# Nanobody Edits Against Actin-Related Protein 2/3 Complex Subunit 5

Target, actin-related protein 2/3 complex subunit 5 from Basidiomycota (possibly one domain of it): MSASTAALSGTNFRRIDIDQYDEDRVDPSSLYHPDPRGPAQALAGAQEKDRTVRGLLQRGDVGSALKEVLREGEWPYGEDSVPETKQAKATALATVLSILNSTRSTDIPALVQQLDPSEQVTLMKYLYKAMENLGDTSGNVVLGWHEKLTEVAGIGCIVRVMSDRRRV

Starting binder, a nanobody numbered sequentially along the chain: QVQLVESGGGLVQAGGSLRLSCAASGITSVILNMAWYRQDPGKQRALVARITINGFANYDDSVKGRFTISRDNAKNTVHLQMNSLKPEDTAVYYCNAKIYNDRNDYWGQGTQVTVSS

Backbone model:
């Protein structure tokens, strides 16, 4: 499985100690867990997830939509500098936000309680990513979800988000 | 360097139609959302319609069934087809874009839409 992983672009990145020695530099690609599907399959997968989620939201099934988009191993997590990977991640983020914006605030606690711990960590990753993209038009929806997820999942979820090299 | 340029505004009689267009340039990343907002004199800017990179559209209740938002991701353009226009749709319409991994909101200069009775 690991031996056939598609190569990520940009393995030549240098991120570290730029004022000293080349020998001490850390390749930026080592800071991300590679996505074995490769960029094109990650993008196609994200687009298919969006279509599935759209159908579920049309039926009012927010819970299944969340579990679909958060399913372990199926969300894009490769290196951001690769163009198709970036597009896949943006596609997945937009899908998650569509779900969050389609949800009544009174339903959020029950929905987050239905998620298993892996799904809760992944949702928290997306909430922080959305907060990084907040601007003057930012919605309180993302902040409301973050509050309720933190209440349900606890601080341990946040620690796991910070330590996991698979990044949304 | 990111620039949004609106076009297609103007004067139209009630019941008529207009198509607004907005072209984004200077984009070095991926546009997550594009949206149309409108502002009545003396009021705050209000969301009219938003469309994600995936084509998922949301509308203010006052325009549902009359307005259609669409986007062309390859050209970084967004359109607002406005049908069955009413005098209360009179406003300056602004294009908005949200870029992936960018904290800024980007806005166009606005285009006037005037609906006469």
């Amino acid at each position: 499985m690991s031996a056939s992983t598609a190569a990520l672009s940009g393995t030549n990145f240098r991120r570290i100690d730029i004022d000293q020695y080349d020998e001490d530099r850390v390749d930026p690609s080592s800071l991300y867990h590679p996505d074995p599907r490769g960029p094109a399959q990650a993008l196609a997968g994200a687009q298919e997830k969006d279509r599935t989620v759209r159908g579920l939201l049309q039926r009012g099934d927010v819970g299944s939509a969340l579990k679909e988009v958060l399913r372990e191993g199926e969300w894009p997590y490769g290196e951001d500098s690769v163009p198709e990977t970036k597009q896949a991640k943006a596609t997945a983020l937009a899908t998650v936000l569509s779900i969050l914006n389609s949800t009544r605030s009174t339903d959020i606690p029950a929905l987050v309680q239905q998620l298993d711990p892996s799904e809760q960590v992944t949702l928290m990753k997306y909430l922080y990513k959305a907060m990084e993209n907040l601007g003057d038009t930012s919605g309180n929806v993302v902040l409301g979800w973050h509050e309720k997820l933190t209440e349900v999942a606890g601080i341990g979820c946040i620690v796991r988000v910070m330590s996991d090299r698979r990044r949304v | 360097q990111v620039q949004l340029v609106e076009s297609g505004g103007g004067l139209v009689q009630a019941g008529g139609s207009l198509r607004l267009s907005c072209a984004a340039s200077g984009i070095t990343s991926v546009i997550l959302n594009m949206a149309w907002y409108r502002q009545d004199p003396g009021k705050q800017r209000a969301l009219v319609a938003r469309i994600t990179i995936n084509g998922f559209a949301n509308y203010d209740d006052s325009v549902k069934g009359r307005f259609t938002i669409s986007r062309d991701n390859a050209k970084n353009t967004v359109h607002l087809q406005m049908n069955s226009l009413k005098p209360e749709d009179t406003a300056v319409y602004y294009c908005n874009a949200k870029i992936y991994n960018d904290r800024n909101d980007y806005w166009g200069q606005g285009t006037q839409v005037t609906v006469s009775s």

Every structure and every effect on binding described here was computed by a structure prediction model; none was measured in a laboratory.

Trial 1. Before I put Leu32Phe on the order sheet, tell me: is it predicted to hurt binding to the target?

Prediction: No, it actually helps, and Phe32 is carried forward into the incumbent. Residue 32 sits in the binder's first loop, CDR1. Leu32 rests against the target's Ala90, Leu93 and Ala94, a greasy helical patch. Phe32 keeps all three contacts and adds the target's Leu97. A likely reason is size: the larger aromatic ring covers more nonpolar surface. Small shifts appear elsewhere too, with the binder's Tyr100 gaining the target's Asn133 but losing Leu93.

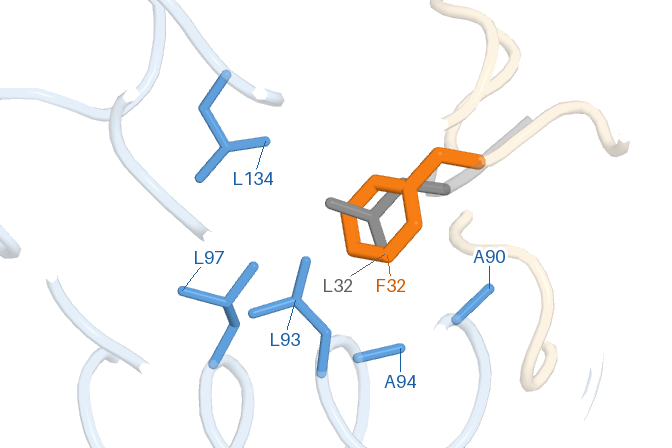
Close-up of Leu32Phe, with the old side chain in gray, the new one in orange and the target's Ala90, Leu93, Ala94, Leu97 and Leu134 in blue. These views use one predicted model apiece and draw its polar contacts as dashes; some don't hold up in repeat predictions, and the text doesn't count them.

Trial 2. Is this binder predicted to be improved by Tyr100Ala?

Prediction: It appears not; binding worsens by a large margin, so the incumbent keeps Tyr100. This residue is in CDR3, the third loop. In the incumbent, its ring lies against the target's Lys86, Lys89, Ala90, Lys129 and Asn133. With Ala100, the model no longer settles on a reliable placement, so there are no new contacts to compare. The probable cause is lost bulk: alanine's single methyl group cannot replace an aromatic ring that touches five target residues.

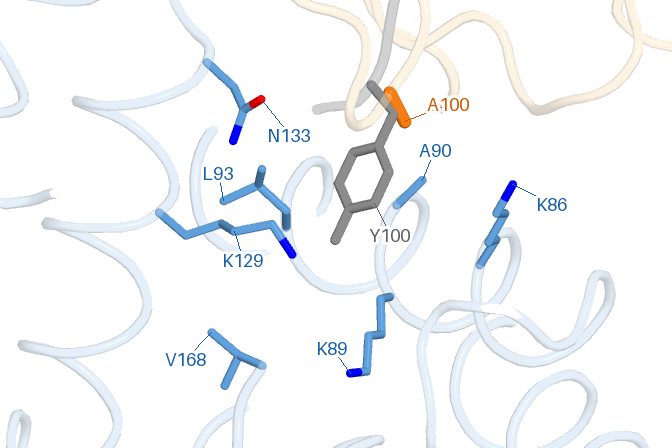
Close-up of Tyr100Ala, with the target's Lys86, Lys89, Ala90, Leu93, Lys129, Asn133 and Val168.

Trial 3. Determine whether the Asn54Leu variant is predicted to retain, exceed or fall short of the binding of the incumbent.

Prediction: It falls far short, and Asn54 stays. Position 54 is in CDR2, the second loop. Asn54 hydrogen-bonds to the target's Asp50, touches Asp50 and Ala94, and uses its own backbone to hydrogen-bond to the target's Arg54. The leucine version yields no trustworthy pose. Polarity offers a reasonable explanation: leucine is close to asparagine in size, but its side chain cannot hydrogen-bond to a charged partner such as Asp50.

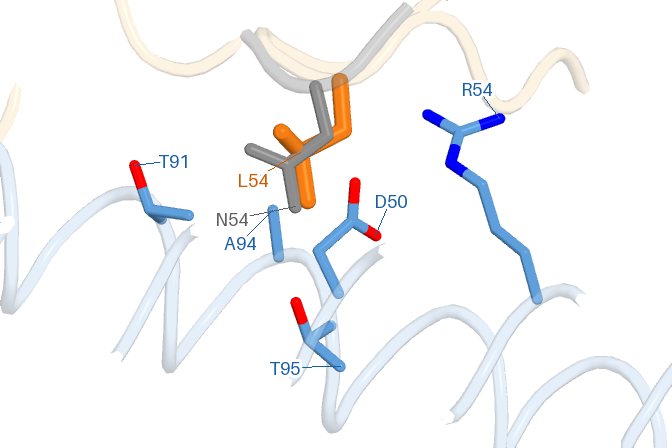
Close-up of Asn54Leu, with the target's Asp50, Arg54, Thr91, Ala94 and Thr95.

Trial 4. Before I put Ser29Glu + Tyr100Phe on the order sheet, tell me: is the pair predicted to hurt binding to the target?

Prediction: No, it actually helps, and both edits join the incumbent. In CDR1, Ser29 has only a marginal contact with the target's Lys86, whereas Glu29 forms a salt bridge with it. In CDR3, Phe100 touches the same five target residues as Tyr100 did: Lys86, Lys89, Ala90, Lys129 and Asn133. The new pairing of opposite charges may account for the gain, but the edits were made together, so neither can be given the credit.

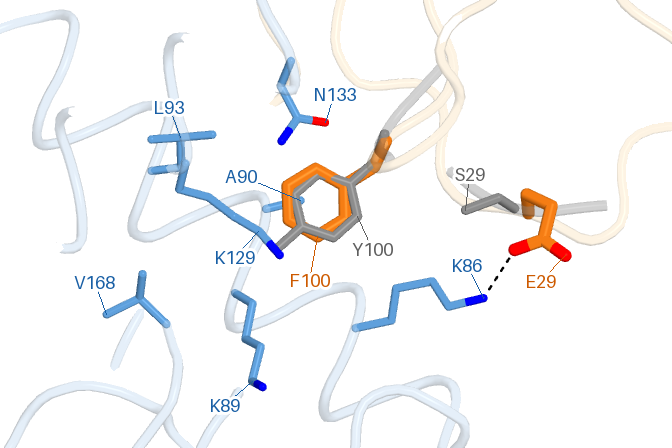
Close-up of Tyr100Phe and Ser29Glu, with the target's Lys86, Lys89, Ala90, Leu93, Lys129, Asn133 and Val168.

Trial 5. Is this binder predicted to be improved by Thr52Met?

Prediction: It appears so, and Met52 is carried forward. Residue 52 belongs to CDR2. Thr52 touches only the target's Ala94, while Met52 keeps that contact and adds Leu97, a residue that Phe32 also reached in its own trial. The gain plausibly comes from methionine being longer and greasier than threonine, which suits a nonpolar stretch of the target's helix.

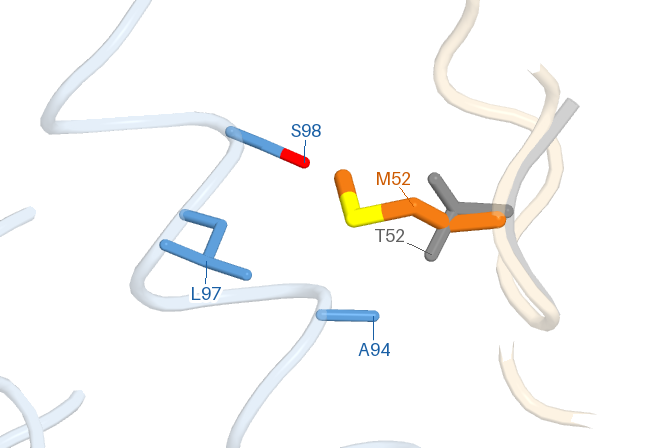
Close-up of Thr52Met, with the target's Ala94, Leu97 and Ser98.

Trial 6. Determine whether the Asn101Lys variant is predicted to retain, exceed or fall short of the binding of the incumbent.

Prediction: It falls short of it, so Asn101 stays. In CDR3, the binder's Asn101 hydrogen-bonds to the target's Lys129 through its side chain and to the target's Asn133 through its backbone. Lys101 keeps the backbone bond and gains a salt bridge with the target's Asp80, yet it also sits close to Lys129. Two positive charges repel, and that probably outweighs the new salt bridge. Phe100 also loses its contact with Lys129.

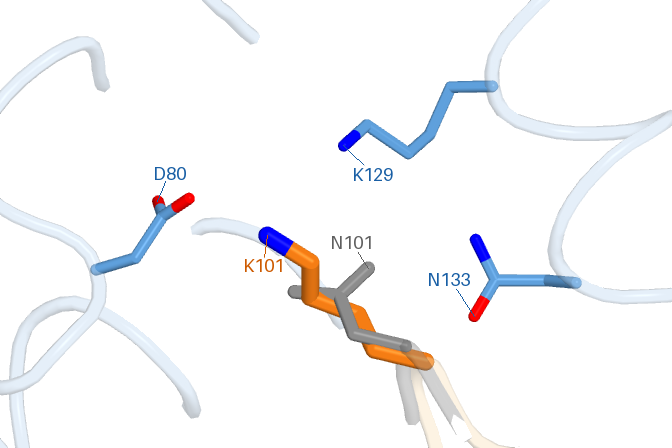
Close-up of Asn101Lys, with the target's Asp80, Lys129 and Asn133.

Trial 7. Before I put Phe56Thr on the order sheet, tell me: is it predicted to hurt binding to the target?

Prediction: No, it's essentially neutral, and the incumbent stays as it was. Phe56, in CDR2, lies against the target's Ser98 and Asn101. Thr56 gives up that packing for a hydrogen bond to Ser98. The two target residues are polar, so a small polar side chain may serve about as well here as an aromatic one. The binder's Lys98 also loses its contact with the target's Leu134, with no visible penalty overall.

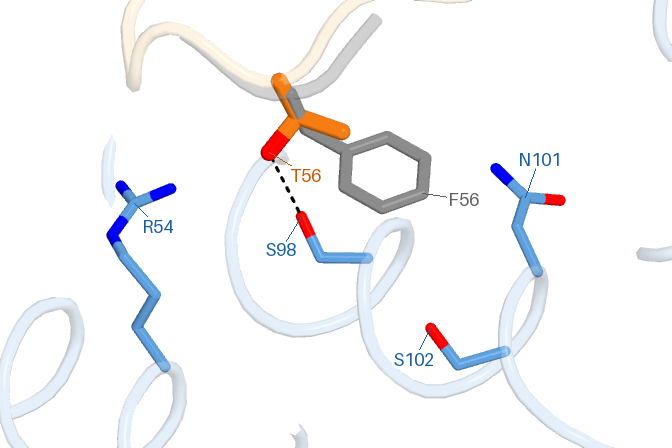
Close-up of Phe56Thr, with the target's Arg54, Ser98, Asn101 and Ser102.

Trial 8. Is this binder predicted to be improved by Val30Asp + Phe56Tyr?

Prediction: It appears not; binding worsens, and neither edit is kept. In CDR1, Val30 touches the target's Lys86 and Gln87, but Asp30 touches only Gln87. In CDR2, Tyr56 keeps Phe56's contacts with the target's Ser98 and Asn101 and adds a hydrogen bond to Ser102. Swapping a nonpolar side chain for a charged one at position 30 could be what costs binding, since the contacts at 56 look no poorer. That remains a guess, because the edits were not tried separately.

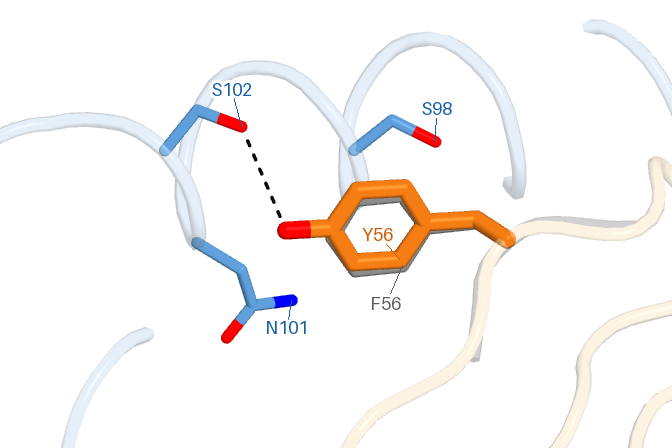
Close-up of Phe56Tyr, with the target's Ser98, Asn101 and Ser102.

Trial 9. Determine whether the Ile53Met variant is predicted to retain, exceed or fall short of the binding of the incumbent.

Prediction: It retains it, with no gain to justify a change, so Ile53 stays. This CDR2 residue rests on the target's Ala90. Met53 does the same and also reaches the target's Thr91. Elsewhere, Val30 loses its contact with Lys86, and the binder's Lys98 loses Leu134. Both side chains are nonpolar and similar in bulk, which fits a neutral result.

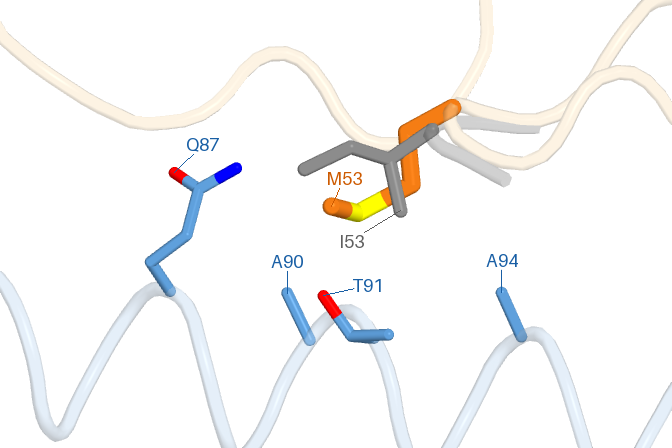
Close-up of Ile53Met, with the target's Gln87, Ala90, Thr91 and Ala94.

Trial 10. Before I put Asn54Arg + Phe100Tyr on the order sheet, tell me: is the pair predicted to hurt binding to the target?

Prediction: Yes, binding suffers badly, and the incumbent stands. In the incumbent, Asn54's side chain hydrogen-bonds to the target's Asp50 and Ser98 and to the backbone of Ala94. Arg54 in the binder swaps these for a salt bridge with Asp50, but it also lies near the target's own Arg54, where like charges repel. Tyr100 touches the same target residues as Phe100. Position 54 is therefore the likelier source of the loss, though the pairing prevents a firm verdict.

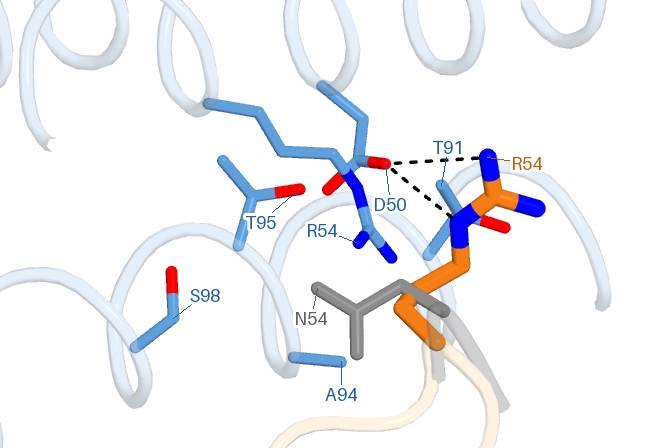
Close-up of Asn54Arg, with the target's Asp50, Arg54, Thr91, Ala94, Thr95 and Ser98.

Trial 11. Is this binder predicted to be improved by Arg50Lys?

Prediction: It appears not; nothing much changes, and Arg50 remains. Arg50, in CDR2, hydrogen-bonds to the target's Thr137 and Ser138. Lys50 keeps only the bond to Thr137, and the binder's Lys98 loses its contact with Leu134. Lysine preserves the positive charge and the ability to hydrogen-bond, which may be enough at this spot.

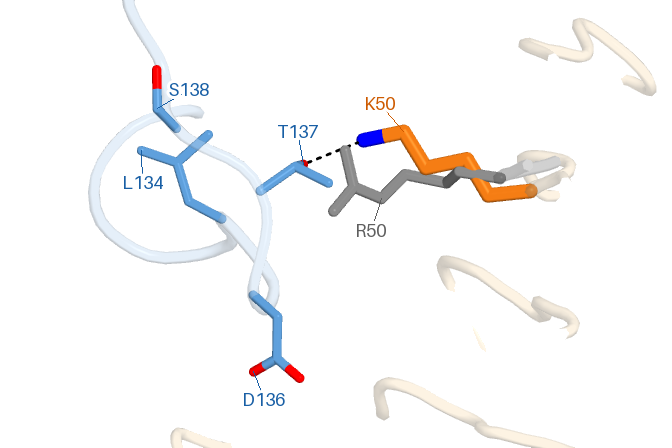
Close-up of Arg50Lys, with the target's Leu134, Asp136, Thr137 and Ser138.

Trial 12. Determine whether the Asn54Leu + Phe100Tyr variant is predicted to retain, exceed or fall short of the binding of the incumbent.

Prediction: It falls far short of it, and neither edit is adopted. The model gives no dependable placement for either new side chain, so their contacts cannot be read. What disappears is clear: Asn54's hydrogen bonds to the target's Asp50, Ser98 and Ala94 backbone. Leucine cannot form them, and Asn54Leu alone also failed badly against an earlier incumbent. That points towards position 54, but this trial does not isolate what Tyr100 contributes.

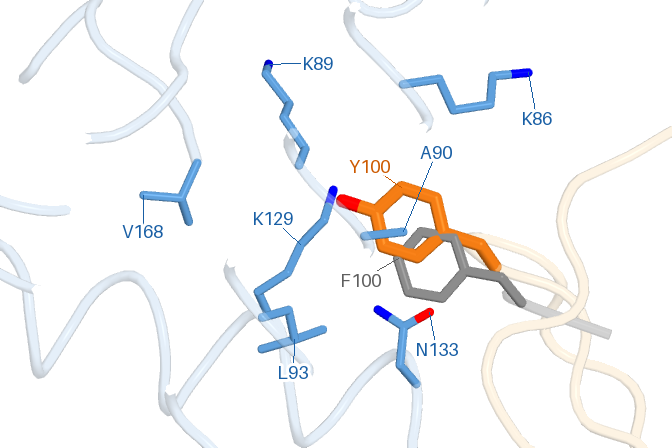
Close-up of Phe100Tyr, with the target's Lys86, Lys89, Ala90, Leu93, Lys129, Asn133 and Val168.

Trial 13. Before I put Asn33Ser on the order sheet, tell me: is it predicted to hurt binding to the target?

Prediction: No, it's essentially neutral, and Asn33 is left in place. This CDR1 residue has only fleeting contact with the target's Asn133 and Leu134, and Ser33 has no lasting contact at all. So little was at stake here that a smaller polar side chain changes little. One detail is unexplained: Met52 loses its contacts with the target's Ala94 and Leu97 in this model, yet the predicted binding holds.

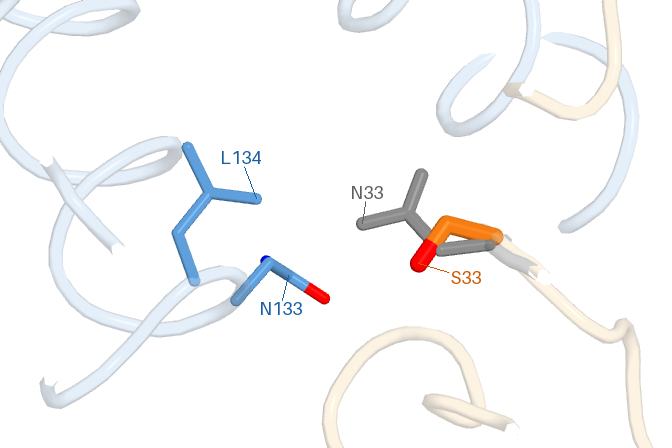
Close-up of Asn33Ser, with the target's Asn133 and Leu134.

Trial 14. Is this binder predicted to be improved by Asn54Phe?

Prediction: It appears not; binding worsens greatly, and Asn54 stays. Once again the model finds no convincing pose, so Phe54 has no contacts to examine. The edit removes the side chain that hydrogen-bonds to the target's Asp50, Ser98 and Ala94 backbone. Phenylalanine is bulky and nonpolar and can form none of those bonds, which is the simplest explanation for the drop.

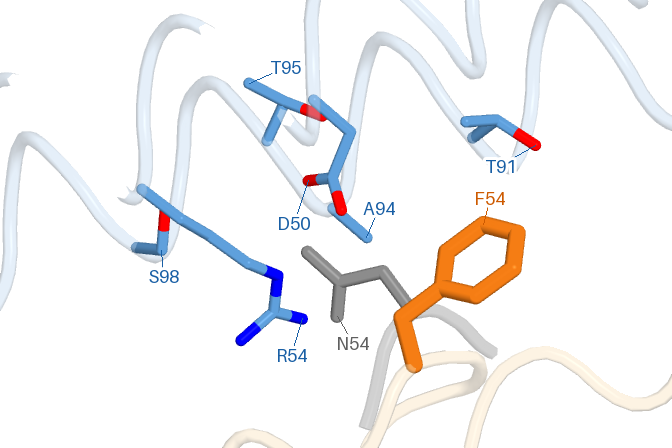
Close-up of Asn54Phe, with the target's Asp50, Arg54, Thr91, Ala94, Thr95 and Ser98.

Trial 15. Determine whether the Asn101Gly variant is predicted to retain, exceed or fall short of the binding of the incumbent.

Prediction: It retains it, and the incumbent is unchanged. Gly101 has no side chain with which to bond to the target's Lys129, but its backbone still hydrogen-bonds to the target's Asn133. Phe100 also picks up a contact with Leu93. The side-chain bond to Lys129 therefore seems to add little, and unlike Lys101, glycine brings no positive charge near that lysine.

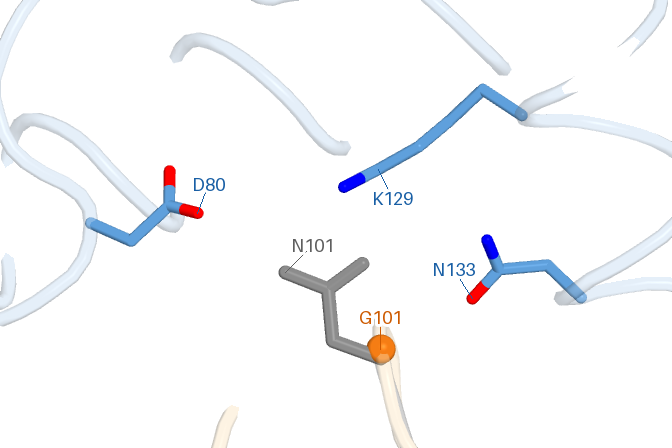
Close-up of Asn101Gly, with the target's Asp80, Lys129 and Asn133.

Trial 16. Before I put Arg50Ser + Phe100Asn on the order sheet, tell me: is the pair predicted to hurt binding to the target?

Prediction: Yes, binding suffers, and both edits are dropped. Ser50 has no stable contact with the target, so the hydrogen bonds to Thr137 and Ser138 vanish. Asn100 replaces Phe100's broad packing with one hydrogen bond to the target's Asn133. Both changes shrink the side chain and remove contacts, which probably explains the loss, but the trial cannot divide the blame between them.

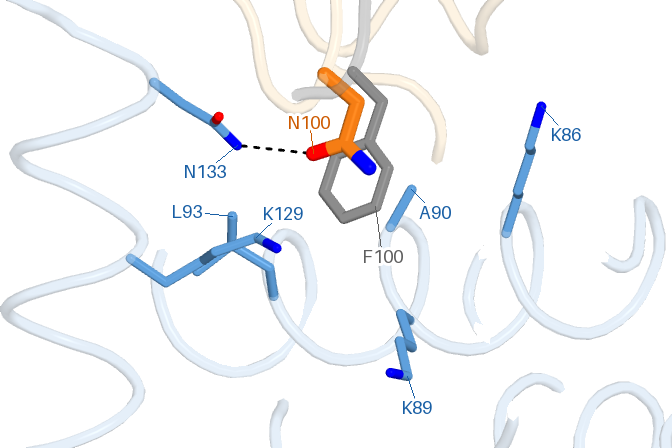
Close-up of Phe100Asn, with the target's Lys86, Lys89, Ala90, Leu93, Lys129 and Asn133.

The overall best is the incumbent left by trial 5, which carries Ser29Glu + Leu32Phe + Thr52Met + Tyr100Phe. Its predicted binding is far better than that of the starting nanobody: QVQLVESGGGLVQAGGSLRLSCAASGITEVIFNMAWYRQDPGKQRALVARIMINGFANYDDSVKGRFTISRDNAKNTVHLQMNSLKPEDTAVYYCNAKIFNDRNDYWGQGTQVTVSS

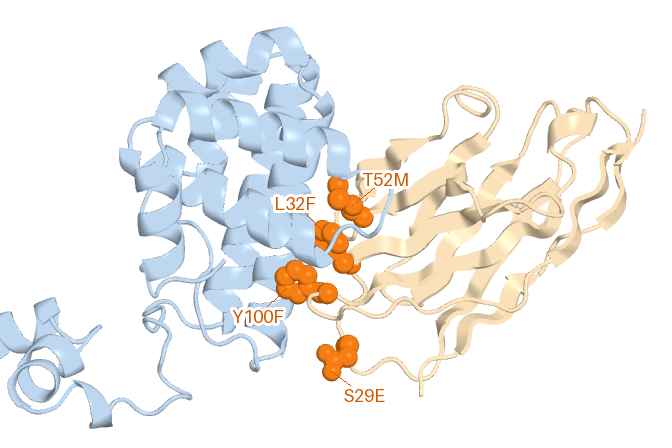
The whole complex, with the target in pale blue, the binder in pale orange and the side chains that differ from the start shown as orange spheres.

## What this target wants from a binder

The predictions favor a nonpolar centre with well-matched polar contacts around it. Across the target's Ala90, Leu93, Ala94 and Leu97, they favor large greasy side chains: Phe at 32 and Met at 52. Position 53 accepts Ile or Met equally.

Position 100 appears to need an aromatic ring. Ala alone is predicted to be very damaging, and Asn does poorly in a pair. Whether Phe beats Tyr is unsettled, because those swaps always came with another edit.

Position 54 is the most demanding. Asn is favored for its hydrogen bonds, notably to the target's Asp50. Leu and Phe each fail badly alone, and Arg fails in a pair.

Charge needs matching to its surroundings. Glu29 sits well opposite the target's Lys86, though its own share of the gain is unproven. At 101, near the target's Lys129, Lys is best avoided, while Asn and Gly do equally well. At 50, Arg or Lys is acceptable; Ser is doubtful, having been tried only alongside Phe100Asn.

Other positions are more forgiving. Phe or Thr serves at 56, and Asn or Ser at 33. Val at 30 is the safer choice, since Asp appeared only in a losing pair. The broad advice from these predictions is to keep Asn54 and the ring at 100, fill the greasy patch, and keep positive charge away from the target's Lys129.